A binder for this EthD domain-containing protein from Gammaproteobacteria faces a mixed chemical problem. The site combines nonpolar side chains, acidic residues and loops with exposed backbone, so covering its greasy surfaces must be reconciled with satisfying the polar groups beside them.

Target sequence: MEKIMLLAQLPDNSNADFFRDSDMHDLSGQLLARADVHALTLQIEDSDVKDAAALRLEVAGGLPQLVVSLWLDSANAHEAIEAIVAQFTQSMEGYLVSESTVLNPFIKAGERGAGSTQVCSFRALPDLSHEEFIKRWRGDHTALALATQSTFGYRQNLVVSPLNPSSRPCSAIVEEHFPAAAMDSPEAFFDAIGDQERLQQHQQQMADSCARFIDFESINVVHMSEYVMKNLLS

Starting binder, 75 residues: MRRRFPFDLPESQARRLARALIRFAEQRADRYGDEDVEELKEALLRYIEDGAPFSEEDEDRLDYLRGDFAYGLGI

In silico complex, binder last:
Amino acid sequence: MEKIMLLAQLPDNSNADFFRDSDMHDLSGQLLARADVHALTLQIEDSDVKDAAALRLEVAGGLPQLVVSLWLDSANAHEAIEAIVAQFTQSMEGYLVSESTVLNPFIKAGERGAGSTQVCSFRALPDLSHEEFIKRWRGDHTALALATQSTFGYRQNLVVSPLNPSSRPCSAIVEEHFPAAAMDSPEAFFDAIGDQERLQQHQQQMADSCARFIDFESINVVHMSEYVMKNLLS
Amino acid sequence: MRRRFPFDLPESQARRLARALIRFAEQRADRYGDEDVEELKEALLRYIEDGAPFSEEDEDRLDYLRGDFAYGLGI
């Protein structure tokens, strides 16, 4: 079983709320009609996450409006999957990933996940070996992120390879689930409600850790609504 | 009173952060004001190209921009 992630732009004459209310179920129905699709999650920057505007980091540019995560028998099917998704999108990037599930958010199929899901993409610093990148990111950083944030779901996707020629170089795609209060409260985001000193400490600790492995010129961060269409264990 | 970038970084990584902050400031021009964004971008470019020091006023703008950038780094 392999996971792929497709990061897409909606057409210029569409919007995220319209896609959610009409196209999402058609897209999902076509994908789930395939025998080789075992799970499907959609993330959409719709109006339900409008309060997270301050959390956007559009540095590399081209933040996704739609993210499609699929768990397949084989990523060799990616061209057929991309052709289905292309019916609803203007452009997309695609990646074969290796997911580490640090925290399970336990979202039921057919439901919108609570709060927001942060989707972040980045390249490792170019002077790090693969081993040192993994040590700093998955080794050192994971426990720090859990200790400094109100995160209740956390998926670390190591990029194995791009799937198509339009896919920009990418080392990692991170998914992190935050309660709704975190969208417009740094204190709620960094688990520091009513404690300005703790907030400053948590922000500094996270920034220092990220600097050890992230090429900041490559970073994109957006908060999205998460819709689980089918779970692996359902 | 001089302030550093949000991170204690080697020179090459400090230049990467400076380039990221330029792009981030461009995305926030309606929040910071067009003139302030252009002045900060010019100061960041001089730092990237020549290692030029920042004025006290530009250090204050960097502090705000740094704080906003750090809020998005909850990864």
């Amino acid at each position: 079983m392999e996971k792929i992630m497709l990061l897409a732009q909606l057409p210029d004459n569409s919007n995220a709320d319209f896609f959610r209310d009409s196209d999402m179920h058609d897209l999902s129905g076509q994908l789930l009609a395939r025998a080789d699709v075992h799970a499907l999650t959609l993330q959409i920057e719709d109006s339900d996450v409008k309060d997270a505007a301050a959390l956007r980091l559009e540095v590399a540019g081209g933040l996704p409006q739609l993210v499609v995560s699929l768990w397949l028998d084989s990523a060799n099917a990616h061209e057929a999957i991309e052709a289905i998704v292309a019916q609803f999108t203007q452009s997309m990037e695609g990646y074969l990933v290796s997911e580490s599930t640090v925290l399970n958010p336990f979202i039921k199929a057919g439901e919108r996940g609570a709060g927001s899901t942060q989707v972040c993409s980045f390249r490792a610093l170019p002077d790090l070996s693969h081993e040192e990148f993994i040590k700093r990111w998955r080794g050192d950083h994971t426990a720090l992120a859990l200790a400094t944030q109100s995160t209740f779901g956390y998926r670390q996707n190591l990029v194995v390879s791009p799937l198509n020629p339009s896919s920009r170089p990418c080392s990692a795609i991170v998914e992190e689930h935050f309660p709704a209060a975190a969208m417009d409260s740094p204190e709620a985001f960094f688990d520091a409600i009513g404690d300005q000193e703790r907030l400053q400490q948590h922000q500094q600790q996270m920034a220092d850790s990220c600097a050890r492995f992230i090429d900041f010129e490559s970073i994109n961060v957006v908060h999205m609504s998460e819709y689980v269409m089918k779970n692996l264990l359902s | 009173m001089r302030r550093r970038f949000p991170f204690d970084l080697p020179e090459s990584q400090a230049r990467r952060l400076a380039r990221a902050l330029i792009r981030f400031a461009e995305q926030r021009a309606d929040r910071y004001g067009d003139e302030d964004v252009e002045e900060l971008k010019e100061a960041l470019l001089r730092y990237i190209e020549d290692g030029a020091p920042f004025s006290e006023e530009d250090e204050d703008r960097l502090d705000y921009l740094r704080g906003d950038f750090a809020y998005g780094l909850g990864i």

Every structure and outcome here comes from computational prediction, not from an assay. Each mutant changes the binder and is compared with the reference, the best design so far. Initially the reference is the starting binder, which meets the target mainly through helix 1, helix 3 and its C-terminal tail.

## Mutant 1

The predicted effect of Ala20→Gly and Leu73→Val on binding is strongly detrimental. Without its methyl group, position 20 only grazes target Phe216. The shorter Val73 leaves target Leu57, Ala207 and Phe216 for Ile219. Both changes thin the nonpolar cover over Phe216, a plausible source of the loss.

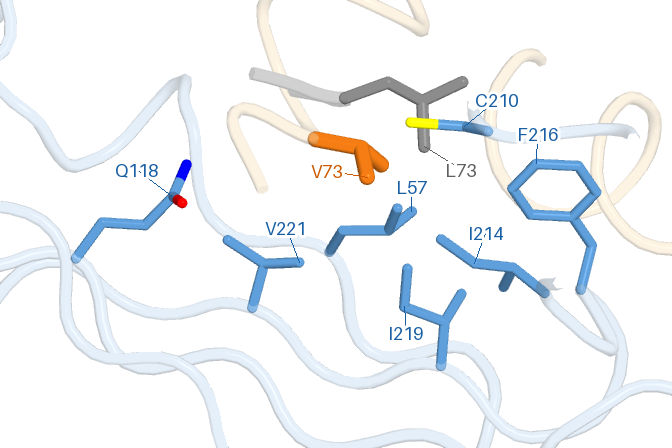
Leu73→Val near target Leu57, Phe216 and Ile219, with the old side chain gray, the new one orange and target residues blue. Here and below, any dashes link polar atoms that lie close in one sampled model; some don't hold up in repeat predictions, and the text doesn't count them.

## Mutant 2

For Phe7→Lys, Gln13→Tyr and Gly74→His, the computed verdict is much worse. Position 7 loses target Ala207, while Tyr13 keeps Leu125. His74 adds hydrogen bonds to target Gln118 and His223 and touches Phe178 and Phe189. These extra contacts leave the loss unexplained.

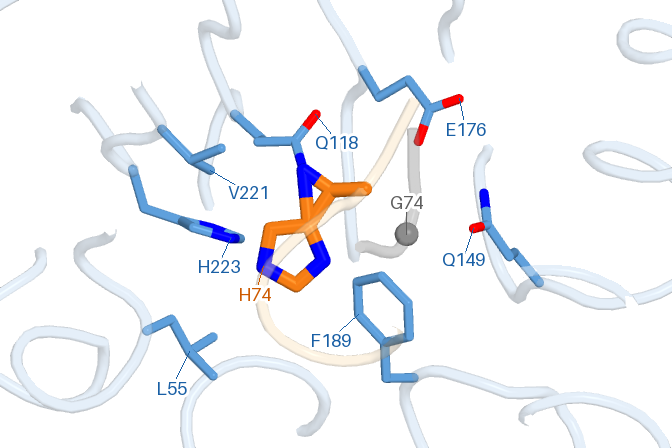
Gly74→His beside target Gln118, Phe189 and His223.

## Mutant 3

Once Leu9→Ala, Arg28→Met and Tyr71→Phe are made, the modelled interaction is about as strong as in the reference, which is retained. Position 9 is marginal either way. Met28 loses the hydrogen bonds to the backbone of target Ala54 and Arg56. Phe71 gives up the bond to target Ala182 but still lies against Leu55, Pro186 and Phe189, suggesting that the ring matters more than its hydroxyl.

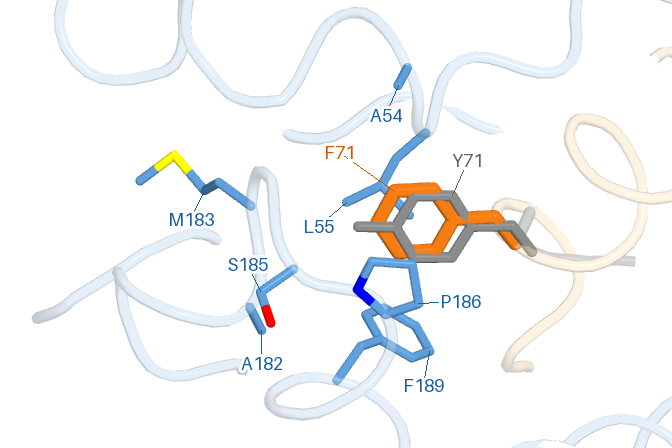
Tyr71→Phe among target Leu55, Ala182, Pro186 and Phe189.

## Mutant 4

After Arg23→Lys and Gly67→Val, the binder is expected to gain affinity, and this mutant becomes the reference. In helix 1, position 23 trades a salt bridge with target Glu217 for a hydrogen bond to the Val59 backbone. In helix 3, Val67 bonds through its backbone to target Gln203, which glycine only brushed. Either change, or both, may be responsible.

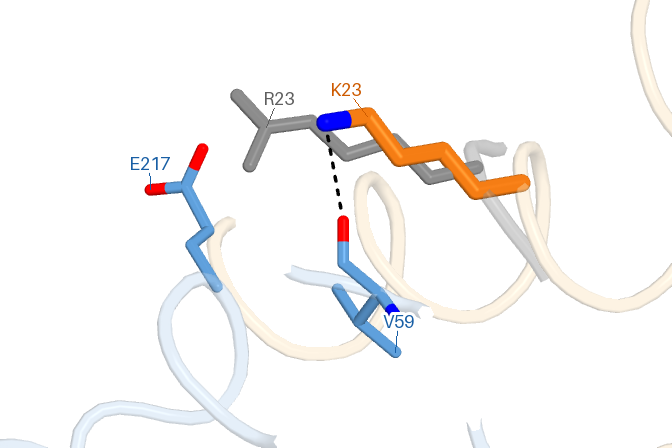
Arg23→Lys with target Val59 and Glu217.

## Mutant 5

Predicted affinity after Phe69→Met, Ala70→Met and Gly72→Tyr is reduced. Met69 keeps target Leu57 and exchanges Val59 for Phe216. Met70 reaches target Met206, Ala207 and Cys210, and Tyr72 meets Leu55 and Leu57. Binder Arg28, however, loses its bond to target Arg56, so the added bulk may disturb neighboring contacts.

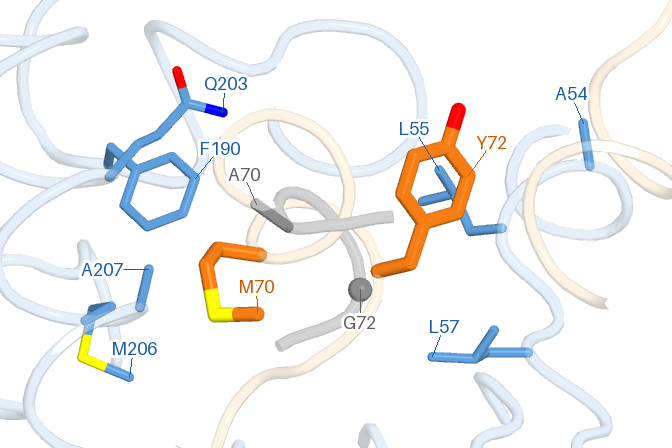
Ala70→Met and Gly72→Tyr near target Leu55, Leu57, Met206 and Ala207.

## Mutant 6

The computed effect of Gln13→Asn and Leu73→Val is strongly unfavorable. In the reference, Gln13 touches target Phe216 and hydrogen-bonds to the backbone of Ala211 and Ile214. Asparagine, a methylene shorter, keeps only Leu125. Val73 again loses target Ala207 and Phe216. Reach appears to matter, even when chemical character is conserved.

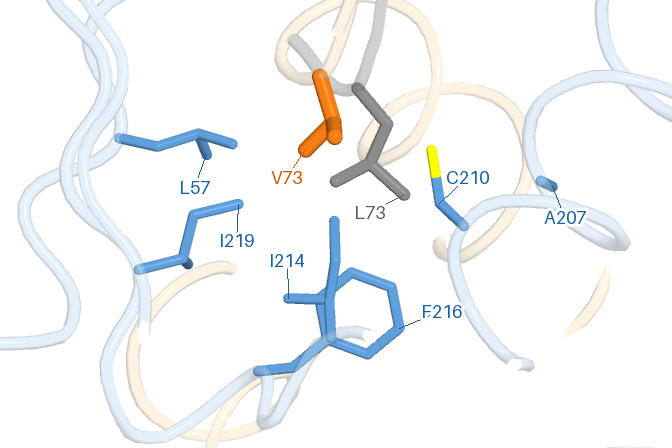
Leu73→Val amid target Leu57, Ala207, Phe216 and Ile219.

## Mutant 7

Gln27→Arg, Tyr71→Trp and Gly72→Phe are predicted to be far worse for binding. Arg27 leaves target Glu58 and approaches the like charge of Arg56. Trp71 keeps much of the tyrosine's nonpolar contact but loses bonds to the backbone of target Met183 and Ser185. Phe72 spreads along target Ala54 to Leu57. Repulsion and crowding at this loop are both plausible.

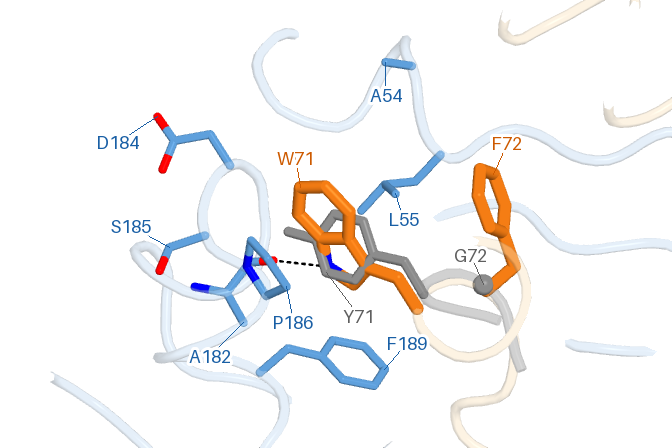
Tyr71→Trp and Gly72→Phe beside target Ala54, Leu55, Ser185 and Phe189.

## Mutant 8

Once Phe7→Lys and Gln27→Arg are made, the predicted interaction weakens. Position 7 loses only a glancing contact with target Gln204, and this time Arg27 preserves glutamine's bond to the Glu58 backbone. Elsewhere, binder Tyr71 loses its bond to target Met183, but the contacts offer no clear explanation.

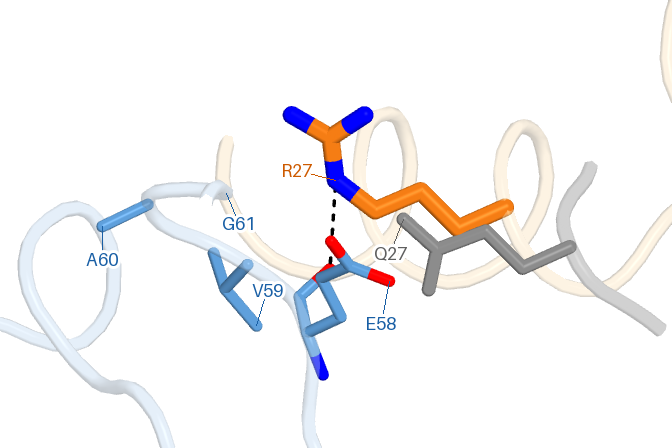
Gln27→Arg next to target Glu58 and Val59.

## Mutant 9

After Arg16→Leu, Arg28→Tyr and Ile75→Thr, the binder is expected to lose much affinity. Leu16 cannot form arginine's salt bridge with target Asp215, and Tyr28 retains only the backbone bond to Arg56. At the C terminus, Thr75 adds a hydrogen bond to target His141 but loses Val174 and Ile219. Its hydroxyl probably suits these largely nonpolar surroundings poorly, though all three changes remove contacts.

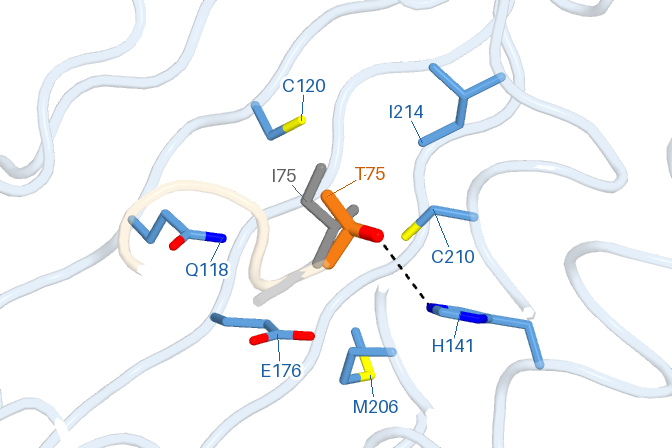
Ile75→Thr near target Cys120, His141 and Ile214.

## Mutant 10

Modelled affinity after Ala20→Leu, Asp68→Ser and Tyr71→Asp is sharply reduced. Leu20 touches target Val59 and Phe216, as alanine did, and position 68 contributes little either way. Asp71 bonds to target Gln203 but, of the ring's partners, keeps only Pro186. Replacing an aromatic surface with a small charged group is the likeliest cost.

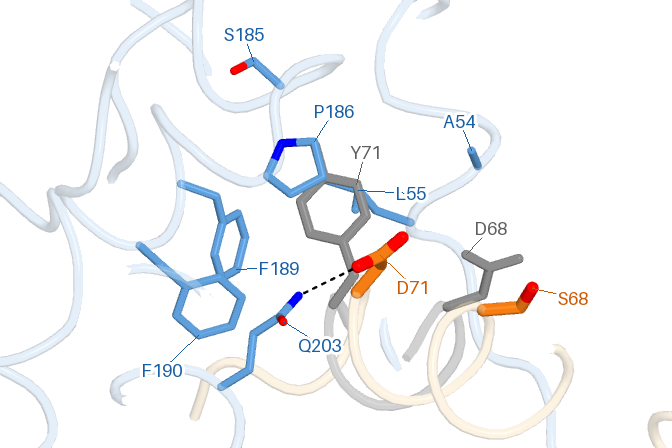
Tyr71→Asp and Asp68→Ser near target Leu55, Pro186, Phe189 and Gln203.

## Mutant 11

The predicted effect of Phe7→Lys, Arg31→Leu and Gly72→Pro is favorable, and this mutant becomes the reference. Neither Lys7 nor Leu31 makes lasting contact with the target. Pro72 nestles against target Leu55, Leu57 and Val221, which glycine scarcely reached, while binder Ile75 gains target Phe122 and Ile214. Proline's compact ring may fill a gap and stiffen the end of helix 3, although its contribution is not isolated.

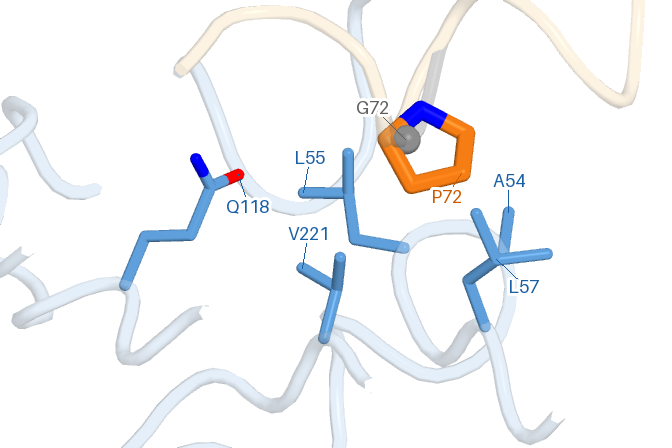
Gly72→Pro among target Leu55, Leu57 and Val221.

## Mutant 12

For Gln13→Asn and Pro72→Tyr, the prediction is much worse. Asn13 again loses target Phe216 and the backbone bonds to Ala211 and Ile214. Tyr72 lies along the target loop and bonds to the Ala54 backbone, but gives up Val221. The larger ring apparently cannot sit where proline does.

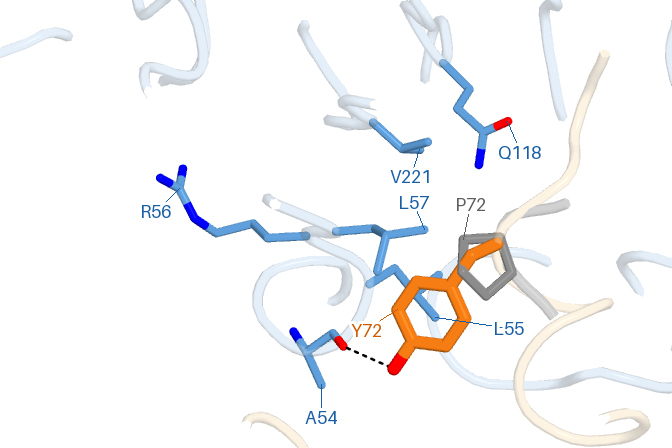
Pro72→Tyr beside target Ala54, Arg56, Leu57 and Val221.

## Mutant 13

Once Arg66→Phe and Ile75→Val are made, the computed interaction is undermined. Phe66 reaches target Ala207, where arginine had no stable partner. Val75 keeps isoleucine's neighbors and adds target Val174 and a backbone bond to Glu176. The smaller side chain may fill the pocket less well, but the contacts do not account for the decline.

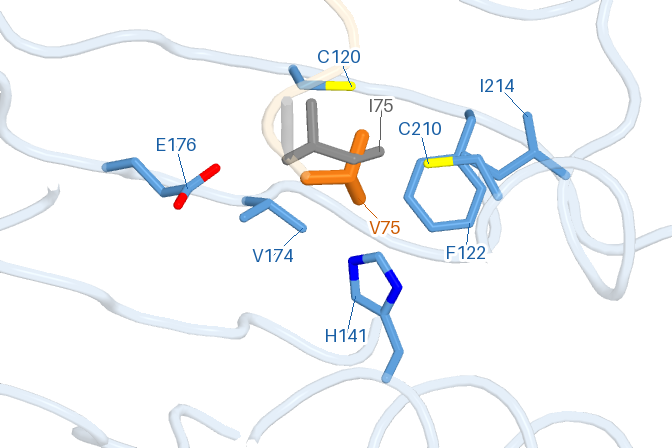
Ile75→Val among target Cys120, Phe122, Val174 and Ile214.

## Mutant 14

After Asp58→Leu, Ala70→Met and Pro72→Tyr, the binder is expected to have lower affinity than the reference. Binder position 58 stays clear of the target, and Met70 exchanges target Gln203 for Ala207 and Phe216. Tyr72 leaves target Leu57 and Val221 for Ser185, Pro186 and Phe189, the surface used by binder Tyr71. This suggests an unhelpful rearrangement of helix 3.

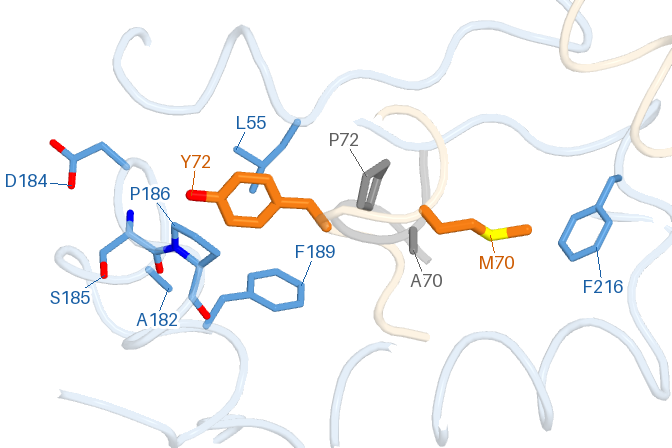
Pro72→Tyr and Ala70→Met near target Leu55, Pro186, Phe189 and Phe216.

## Mutant 15

Predicted affinity after Gln27→Arg and Pro72→Tyr is greatly reduced. Arg27 moves from target Glu58 to Ala54 and Arg56, and Tyr72 settles on the same loop, losing Val221. Binder Gln13 also loses its bonds to target Ala211 and Ile214, so the disturbance seems to extend across the interface.

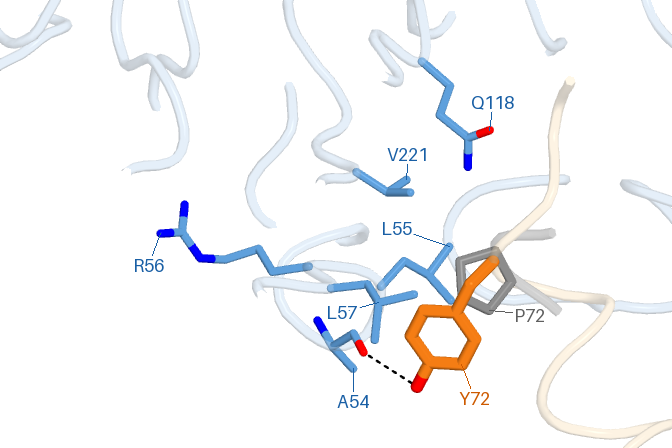
Pro72→Tyr with target Ala54, Leu55, Arg56 and Val221.

## Mutant 16

The modelled effect of Tyr71→Gln and Leu73→Tyr on binding is strongly detrimental. Gln71 retains target Leu55 and Pro186 but loses Phe189 and the bonds to the target backbone. Tyr73 keeps target Ala207 and Phe216 and adds Cys210. The missing ring at 71 is the more evident defect, though bulk at 73 may contribute.

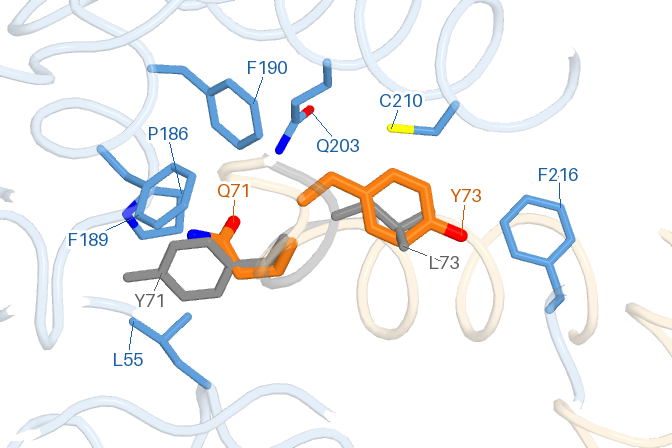
Tyr71→Gln and Leu73→Tyr near target Leu55, Phe189, Cys210 and Phe216.

## Mutant 17

Arg16→Asn and Arg19→Asp are predicted to leave binding far worse. The arginines form salt bridges with target Asp215 and Glu217, respectively. Asn16 still hydrogen-bonds to Asp215 but loses the charge pairing and contact with target Leu125 and Pro126. Asp19 puts a negative charge beside Glu217, probably turning attraction into repulsion.

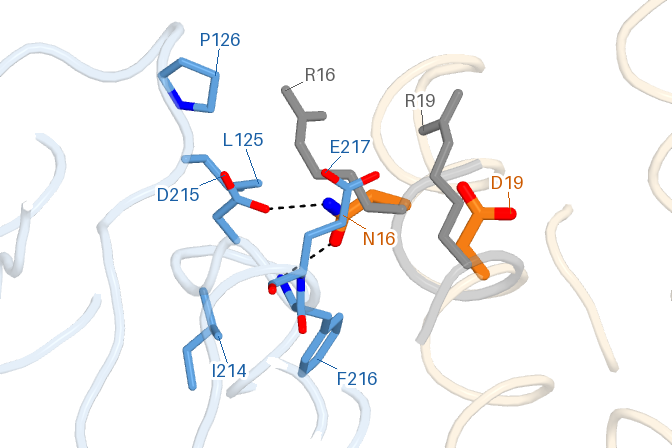
Arg16→Asn and Arg19→Asp facing target Leu125, Asp215 and Glu217.

## Mutant 18

Once Gln27→Phe and Tyr71→Glu are made, the interaction is expected to weaken. Phe27 touches target Arg56 and Glu58 but cannot donate glutamine's hydrogen bond. Glu71 merely skims target Leu55, Pro186 and Phe189, consistent with that surface preferring a ring to a carboxylate.

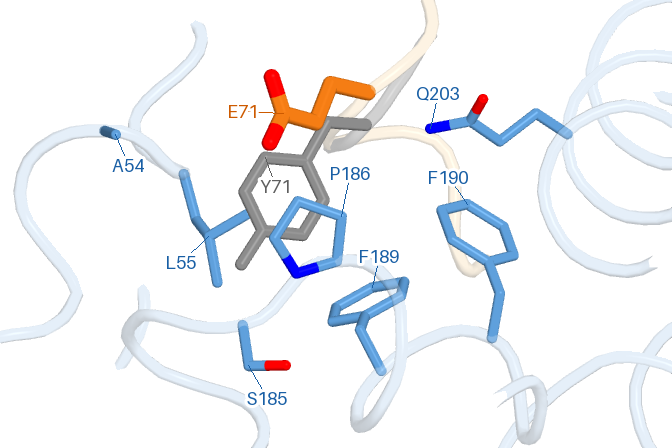
Tyr71→Glu near target Leu55, Pro186 and Phe189.

## What the target asks of a binder

The best design is mutant 11, which carries Phe7→Lys, Arg23→Lys, Arg31→Leu, Gly67→Val and Gly72→Pro. Its interface is modelled with confidence, and it is predicted to bind far better than the starting binder.

Final sequence: MRRRFPKDLPESQARRLARALIKFAEQRADLYGDEDVEELKEALLRYIEDGAPFSEEDEDRLDYLRVDFAYPLGI

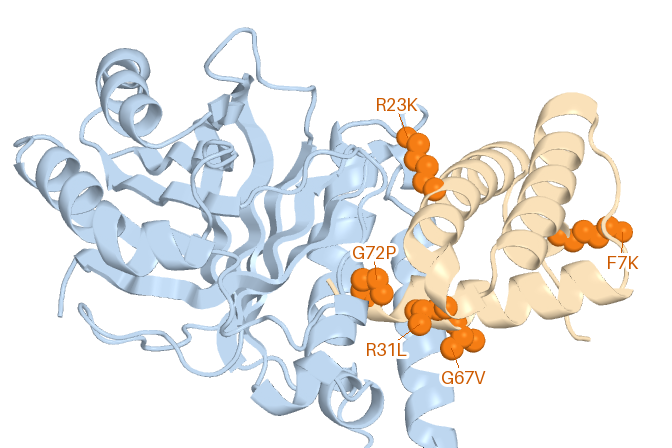
The final complex, with the target pale blue, the binder pale orange and the side chains that differ from the start as orange spheres.

Because every mutant combines changes, preferences at single positions are inferences. At the binder's C-terminal end, the predictions favor closely fitted nonpolar side chains: tyrosine or phenylalanine at 71 against target Pro186 and Phe189, proline at 72 against Leu55, Leu57 and Val221, leucine at 73 against Ala207 and Phe216, and isoleucine at 75 beside Cys120 and Phe122.

Along helix 1, they favor arginines at 16 and 19 opposite target Asp215 and Glu217, and glutamines at 13 and 27 to hydrogen-bond with the target backbone. Binder Leu17, Ala20 and Phe24 supply nonpolar cover for target Phe216, Val59 and Leu57. Lys23 and Val67 are favored as a pair.

The predictions argue against large rings at 72, acidic or amide side chains at 71, shorter side chains at 13, 73 and 75, arginine at 27, and loss of positive charge at 16 and 19. Added bulk often makes new contacts here without improving predicted binding, so fit appears to matter more than size.